The binder covered a largely hydrophobic surface of F-box protein 36, made up of helices and an adjoining loop, with the target's N-terminus at one edge. It met this surface with its first and fourth helices.

Target sequence: MASLLKETLFQTSAQAPAPSKDFFQFAVTKSEVIWRWWKISLRSEFRKTKPGELRENHTDFLDDASLHVQIGVVFGSNILDYSRRLCQGQFDFLERLPDYLLLYIFSFLDLEDIARLSQTSHRLKKLCSSNDLWELIVETSCDTITPEMRALAHEVGWKQFFFTNKLQLQVQLRRRREKQLVLPEEPRL

Starting binder: SRRLLAKHIAIFIVVYVKSIEGYLTLEEHKRELSKLYRILKEADPESAEEAKKGYEDAIASGSVIKLRKALVEIFMYLNEIDASM

A model of the two together, with the target as the first chain:
Amino acid sequence: MASLLKETLFQTSAQAPAPSKDFFQFAVTKSEVIWRWWKISLRSEFRKTKPGELRENHTDFLDDASLHVQIGVVFGSNILDYSRRLCQGQFDFLERLPDYLLLYIFSFLDLEDIARLSQTSHRLKKLCSSNDLWELIVETSCDTITPEMRALAHEVGWKQFFFTNKLQLQVQLRRRREKQLVLPEEPRL
Amino acid sequence: SRRLLAKHIAIFIVVYVKSIEGYLTLEEHKRELSKLYRILKEADPESAEEAKKGYEDAIASGSVIKLRKALVEIFMYLNEIDASM
């Protein structure tokens, strides 16, 4: 999270695969991708030879197939894919959040939004179908949860309880309001 | 308040997912970014001033990618406010 406010979002370095001894640095900043290299011969160490440097904005980097090949060879496809996602504004903050926090956050969402999130990954599909989530949704959707409602929800599962009872709960609340407007008085016995 | 920020975080996550999946138009991106900037301005005017140039540049850009990046930056400011409380 804090790294997204820094100028450098990601940085790494490595030596090229054998037989090359060239050394590479790769960085993604808020605005640019920076690619640096040092040509290293067998007869010399890190000399005063000036490194090569390429700077591209994120848009140009996304279209630079030649640089993508070079990054893939030196650093592998995982680092290449991550850097492309960063340049597209796709950050991995959802992966860094614990399940209990995601469940709390998801409990504020509309049903269409929950369904959409459930289609994005196996982890999110599991969370979006969990009893913990649907219990939270019922608790925030209903004014009162009776012990009878809890017993039924435990029997059939909270998700099925929610979908079976949503319309019935709204009808019951509407009928209760209408009866309160027309209130007959009855003597006690 | 923290409950209000948590609700905005949830809405932001949905907006972000829709943006990545291609379900938001350019105008919808601008609308959601403007809402998030207003929330930041109300919650922390100093952070909103720091984010102002990036916000204005993104609105003017006509670029979904730039708008998405601005959304994420403002969200990070809001997340830092929540963490500091």
């Amino acid at each position: 999270m804090a790294s997204l406010l820094k100028e450098t979002l990601f940085q790494t370095s490595a030596q090229a695969p054998a037989p090359s001894k060239d050394f590479f640095q790769f960085a993604v900043t808020k605005s640019e991708v920076i690619w640096r290299w040092w040509k290293i011969s067998l007869r010399s160490e890190f000399r005063k030879t000036k490194p090569g440097e390429l700077r591209e904005n994120h848009t140009d980097f996304l279209d630079d197939a030649s640089l993508h090949v070079q990054i893939g060879v030196v650093f592998g496809s995982n680092i290449l894919d991550y850097s492309r996602r960063l340049c597209q504004g796709q950050f991995d903050f959802l992966e860094r959040l614990p399940d209990y926090l995601l469940l709390y956050i998801f409990s504020f969402l509309d049903l269409e939004d929950i369904a959409r999130l459930s289609q994005t990954s196996h982890r999110l599909k599991k969370l979006c179908s969990s009893n913990d989530l649907w219990e939270l949704i019922v608790e925030t959707s209903c004014d009162t949860i009776t012990p009878e409602m809890r017993a039924l929800a435990h029997e059939v599962g909270w998700k099925q309880f929610f979908f079976t009872n949503k319309l019935q709960l709204q009808v019951q609340l509407r009928r209760r309001r209408e009866k309160q407007l027309v209130l007959p008085e009855e003597p006690r016995l | 308040s923290r409950r209000l920020l948590a609700k905005h975080i949830a809405i932001f996550i949905v907006v972000y997912v829709k943006s990545i999946e291609g379900y938001l138009t350019l105008e919808e991106h601008k609308r959601e970014l403007s809402k998030l900037y207003r929330i930041l301005k109300e919650a922390d005017p100093e952070s909103a001033e720091e984010a102002k140039k990036g916000y204005e540049d993104a609105i003017a850009s006509g670029s979904v990618i730039k708008l998405r990046k601005a959304l994420v930056e403002i969200f990070m400011y809001l997340n830092e406010i929540d963490a500091s409380m």

All structures and binding outcomes here were predicted by computer, not measured.

## Mutant 1: D82L

D82L, near the end of helix 4, was predicted to be very helpful compared with the starting binder. The aspartate had made no stable contact, whereas leucine packed against target L101 and I105. Nearby, binder V72 and N79 picked up target F93 and L97, although binder F12 lost F93. Covering a hydrophobic patch and removing a charge beside it probably explained the gain. This mutant became the current lead.

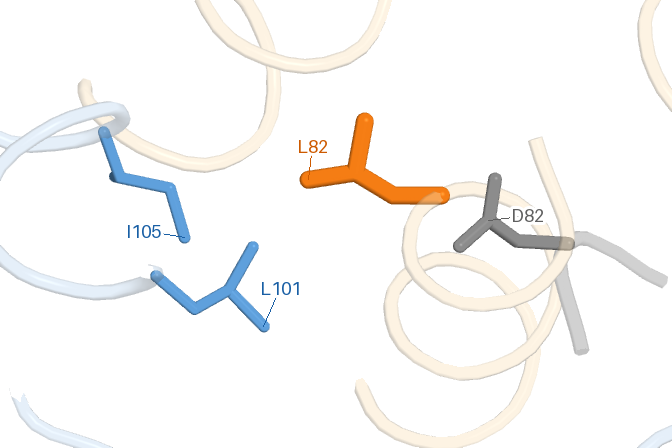
D82L beside target L101 and I105, with the old side chain in gray, the new one in orange and target residues in blue. In every panel, a dashed line is a polar contact in that particular model; the text goes by what most predictions agree on, which may be fewer bonds.

## Mutant 2: V14Y

On helix 1, V14Y was expected to hurt badly. Valine had rested against target L109 and D113, but tyrosine kept only D113. The ring was probably too large to settle where the compact valine had fitted.

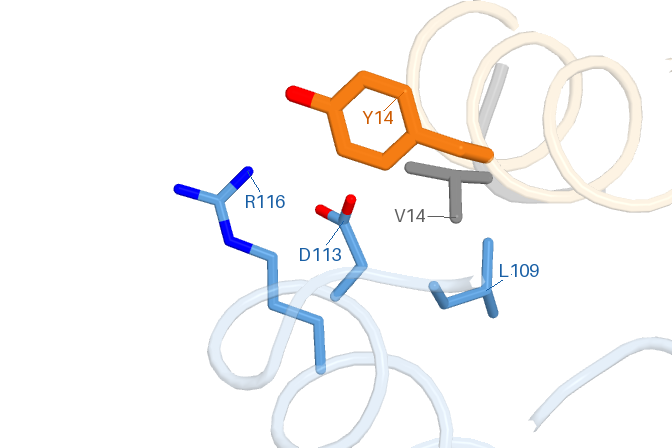
V14Y with target L109, D113 and R116.

## Mutant 3: R3I

R3I was predicted to be harmless but no better, and was not kept. Both side chains lay against target F108 from the start of helix 1, suggesting that this contact did not need arginine's charge.

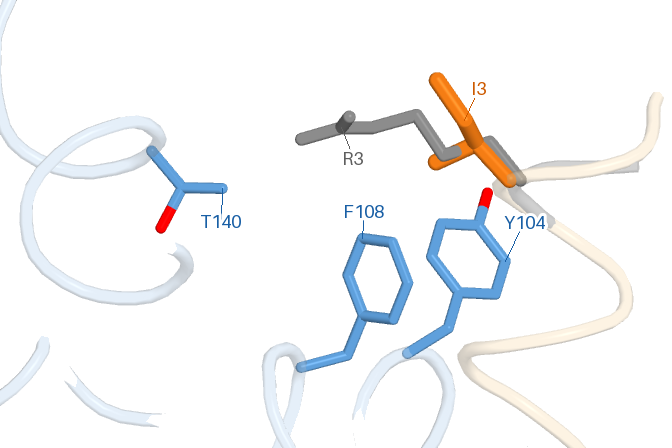
R3I near target Y104, F108 and T140.

## Mutant 4: S47V

The helix 3 change S47V was expected neither to help nor to hurt. Serine had no lasting target contact, and valine only grazed target M1. Contacts elsewhere shifted both ways, and the current lead stayed.

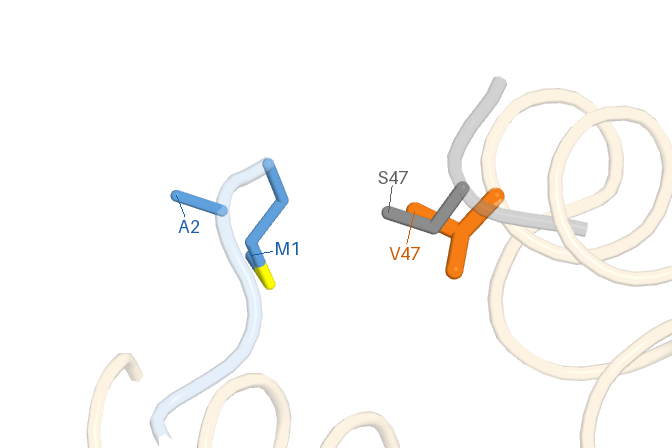
S47V with target M1 and A2.

## Mutant 5: E50D

Also on helix 3, E50D was predicted to be neutral. Neither acid engaged the target steadily, so shortening the side chain presumably had little to disturb. Glutamate was retained.

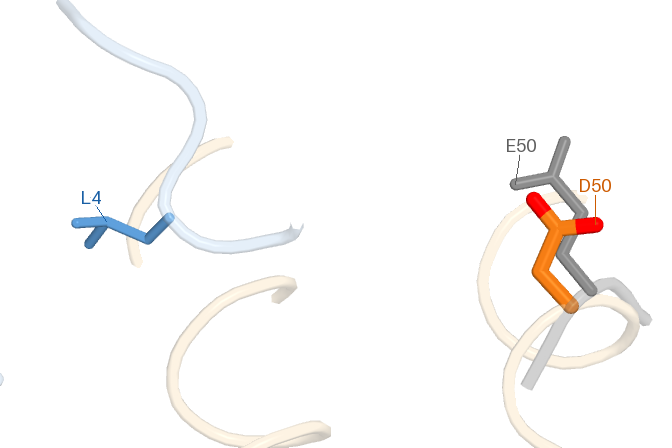
E50D shown with target L4.

## Mutant 6: K69R

K69R, on helix 4, came out as harmless in the prediction, without displacing the current lead. Lysine had hydrogen-bonded to target H58 and the C87 backbone while touching G89 and F91. Arginine instead bonded to the backbone of target K30 and L86, apparently an even trade.

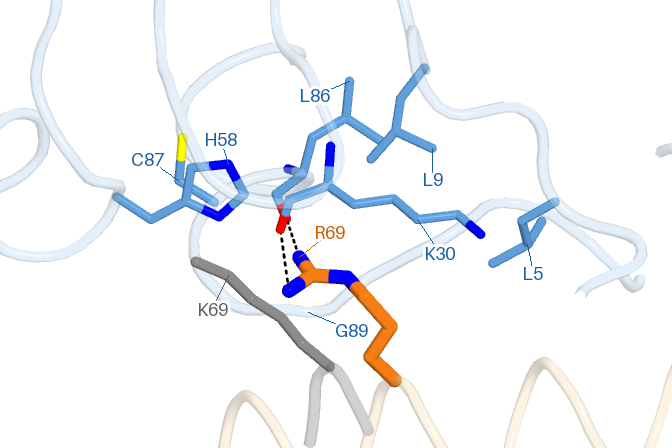
K69R among target K30, H58, L86, C87 and G89.

## Mutant 7: I65K

I65K was predicted to be harmful. Lysine preserved this helix 4 position's packing against target Q88 and added a hydrogen bond to the C87 backbone, while binder R68 lost its packing against target G89. The new bond may not have repaid the cost of placing another positive charge near binder R68 and K69.

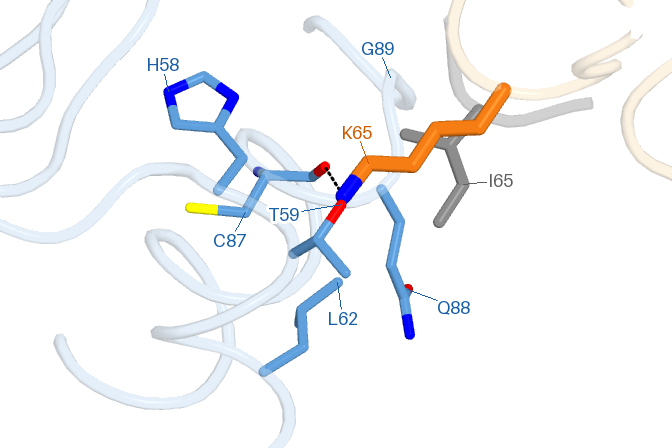
I65K with target H58, C87, Q88 and G89.

## Mutant 8: A10V

A10V was expected to hurt a great deal. Valine touched the same target residues as alanine, I105 and L109, but its helix 1 neighbours I13 and V14 lost target L94 and L109 respectively. The added bulk likely propped the helix away from a closely fitting surface.

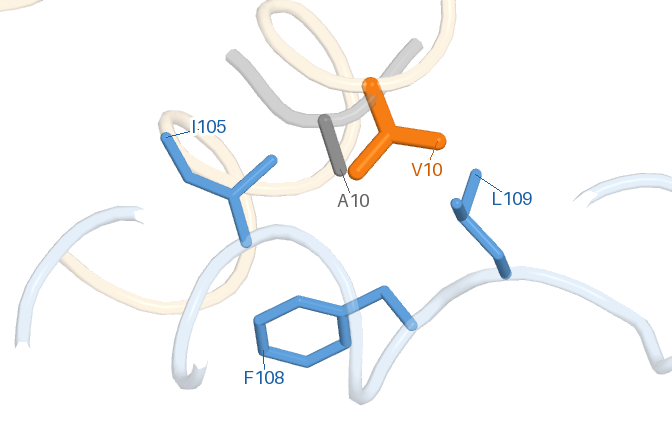
A10V against target I105, F108 and L109.

## Mutant 9: A6E

One turn earlier, A6E was predicted to be very harmful. Alanine had nestled against target Y104 and F108. The mutant could not be placed reliably on the target, so there were no new contacts to interpret, though a long, charged side chain plausibly suited this aromatic site poorly.

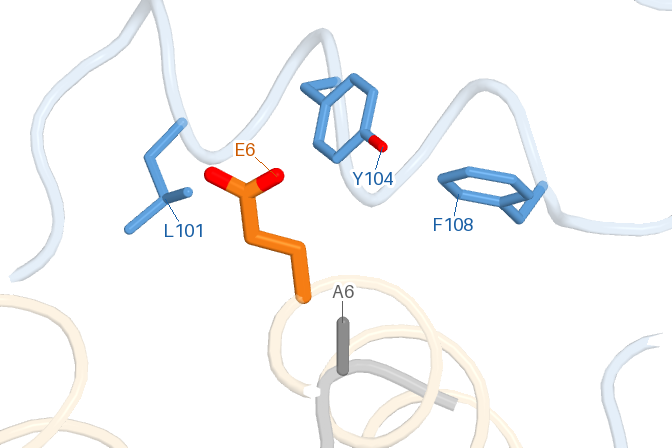
A6E with target L101, Y104 and F108.

## Mutant 10: I9W

I9W was expected to make little difference and was left out. From helix 1, tryptophan kept isoleucine's contact with target I105 and also reached F93 and L97. However, binder F75, N79 and L82 each lost a contact with that same patch, so the large ring seemed mainly to redistribute the packing.

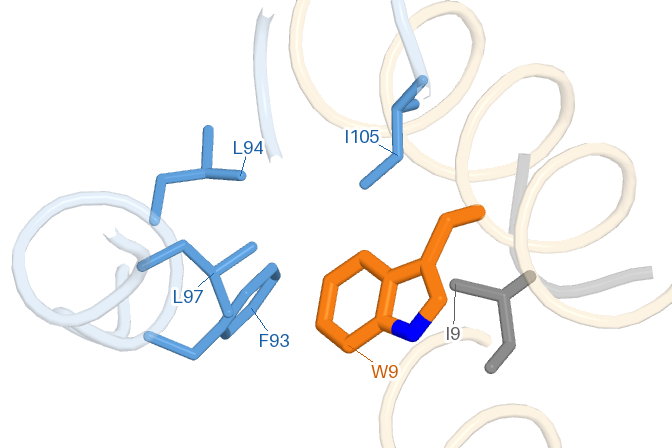
I9W beside target F93, L94, L97 and I105.

## Mutant 11: N79L

N79L, on helix 4, was predicted to be helpful. Both asparagine and leucine packed against target L97, and binder V72 lost its contact with target F93. The benefit therefore probably came from better-matched chemistry: leucine can be buried against another leucine without the cost of stripping water from an amide. The current lead now carried D82L+N79L.

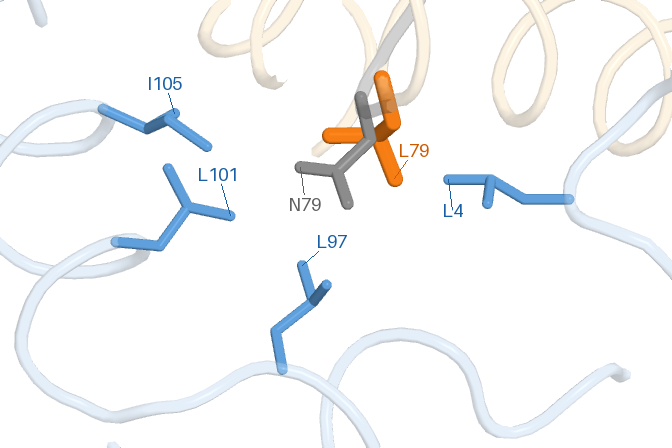
N79L with target L4, L97, L101 and I105.

## Mutant 12: R3V

The prediction for R3V was neutral, and arginine stayed. Valine maintained the contact with target F108, as isoleucine had, again pointing to a tolerant position.

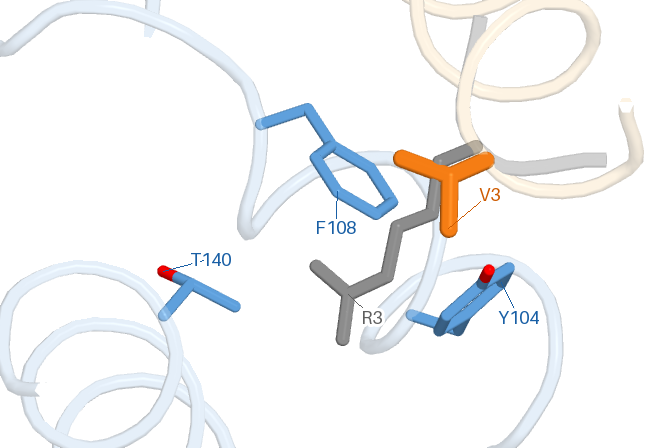
R3V alongside target Y104, F108 and T140.

## Mutant 13: K7V

K7V, on helix 1, was predicted to be harmless, with no advantage over the current lead. Valine kept lysine's contact with target F108 and added target V182. That extra contact apparently counted for little, and the change was not carried forward.

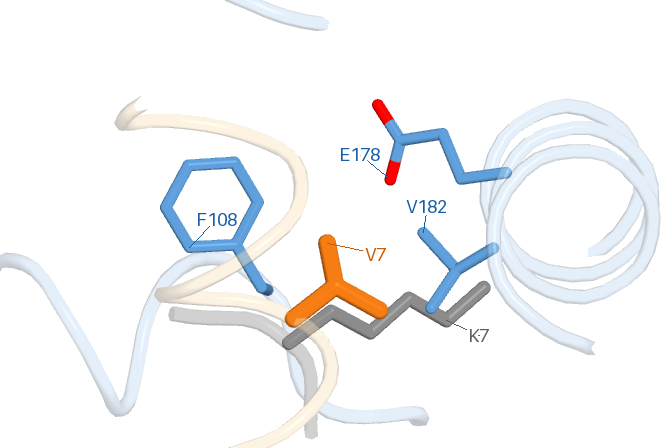
K7V near target F108, E178 and V182.

## Mutant 14: Y77K

Y77K was expected to hurt. The helix 4 tyrosine had lain against target A2 and S3, whereas lysine found no steady partner. Losing the ring's cover of the target's N-terminus was the likely cost, even though binder E80 gained contact with target S3.

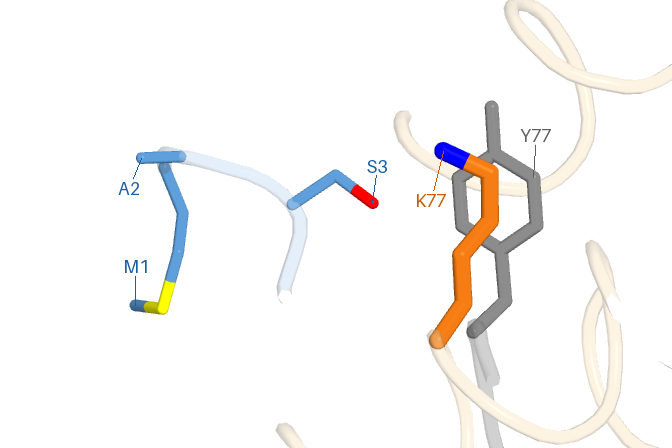
Y77K with target M1, A2 and S3.

## Mutant 15: R68E

The charge reversal R68E was predicted to be severely harmful. From helix 4, arginine had hydrogen-bonded to the backbone of target Q88 and packed against G89; glutamate merely brushed Q88, G89 and Q90. A carboxylate cannot donate a hydrogen bond to a backbone carbonyl, which probably loosened the hold on this loop. The salt bridge between binder E73 and target K30 also disappeared.

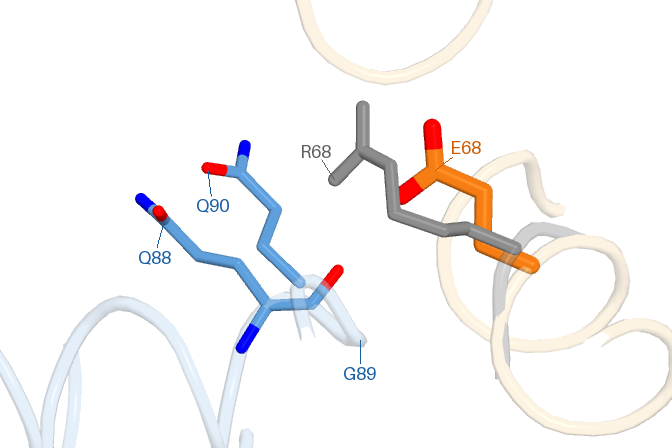
R68E beside target Q88, G89 and Q90.

## Mutant 16: V72K

One turn along helix 4, V72K was expected to hurt considerably. Valine had packed against target F91, and lysine touched both F91 and F93, but presumably buried its charge in doing so. Across the interface, binder V17 and K18 lost their packing against target L117 and R116.

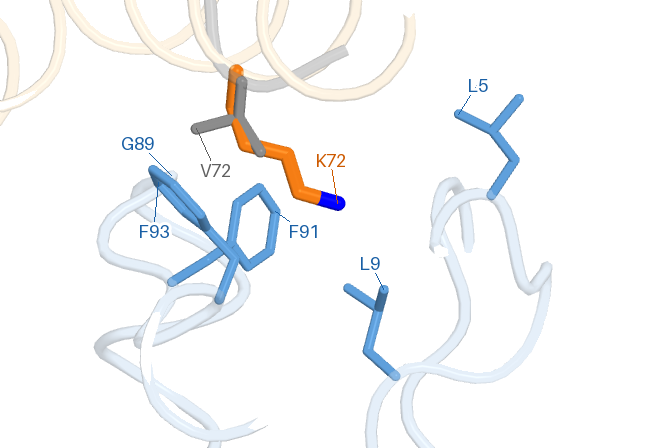
V72K among target L5, G89, F91 and F93.

## Mutant 17: F75L

F75L was expected to help, and it joined D82L+N79L in the current lead. The helix 4 phenylalanine had packed against target F93, which leucine hardly reached. Meanwhile, binder I13 and V72 both gained contact with that ring, although I13 lost target F106. The smaller side chain may have let its neighbours close in around target F93.

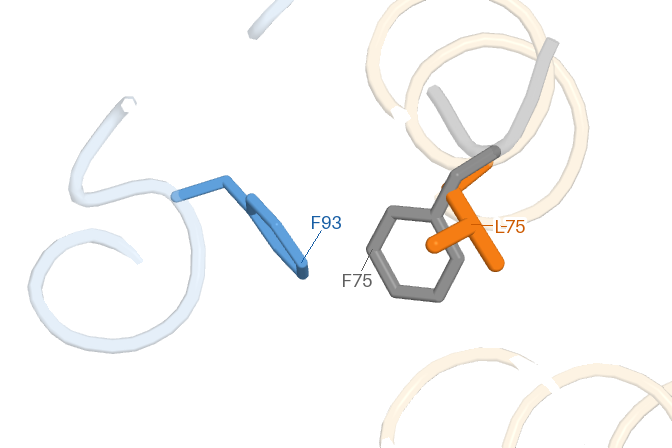
F75L next to target F93.

## Mutant 18: Y16F

Y16F, on helix 1, was predicted to be harmless but brought no gain, so tyrosine remained. Phenylalanine lost the hydrogen bond to the backbone of target F91 while still packing against Q90 and F93. The hydroxyl therefore seemed dispensable.

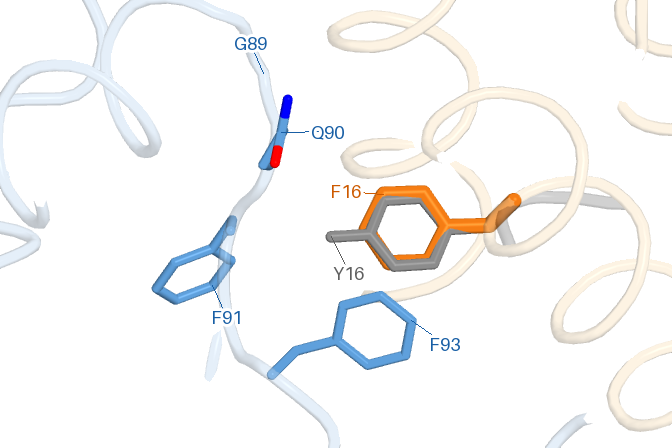
Y16F with target G89, Q90, F91 and F93.

## The resulting design and what the target wants

The best design overall was D82L+N79L+F75L, predicted to bind far better than the starting binder, with a confidently modelled interface.

Final binder: SRRLLAKHIAIFIVVYVKSIEGYLTLEEHKRELSKLYRILKEADPESAEEAKKGYEDAIASGSVIKLRKALVEILMYLLEILASM

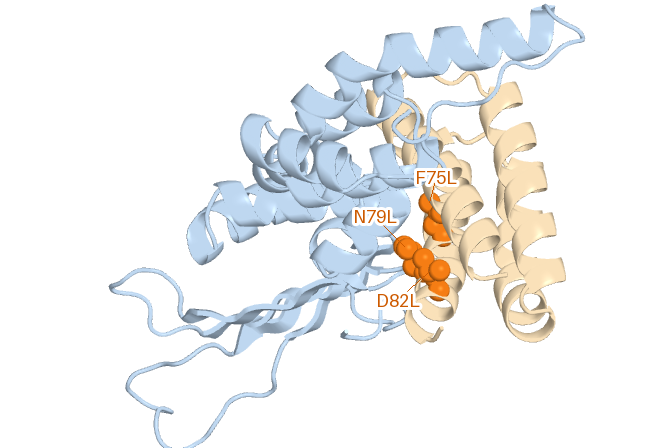
The whole final complex, with the target in pale blue, the binder in pale orange and the side chains of D82L+N79L+F75L as orange spheres.

The predictions favored a hydrophobic face on binder helix 4, with leucines at 79 and 82 covering target L97, L101 and I105, valine at 72 against target F91 and F93, and leucine over phenylalanine at 75. Around that face, they favored a hydrogen-bond donor at 68 for the target backbone, either lysine or arginine at 69, and keeping I65 and Y77.

On binder helix 1, they favored alanines at 6 and 10 and a compact valine at 14, close against target Y104, I105, F108 and L109. Binder positions 3, 7 and 9 tolerated the hydrophobic replacements tried, and either tyrosine or phenylalanine served at 16.

The changes to avoid, by these predictions, were extra bulk at binder positions 10 and 14, glutamate at 6 or 68, and lysine at 65, 72 or 77.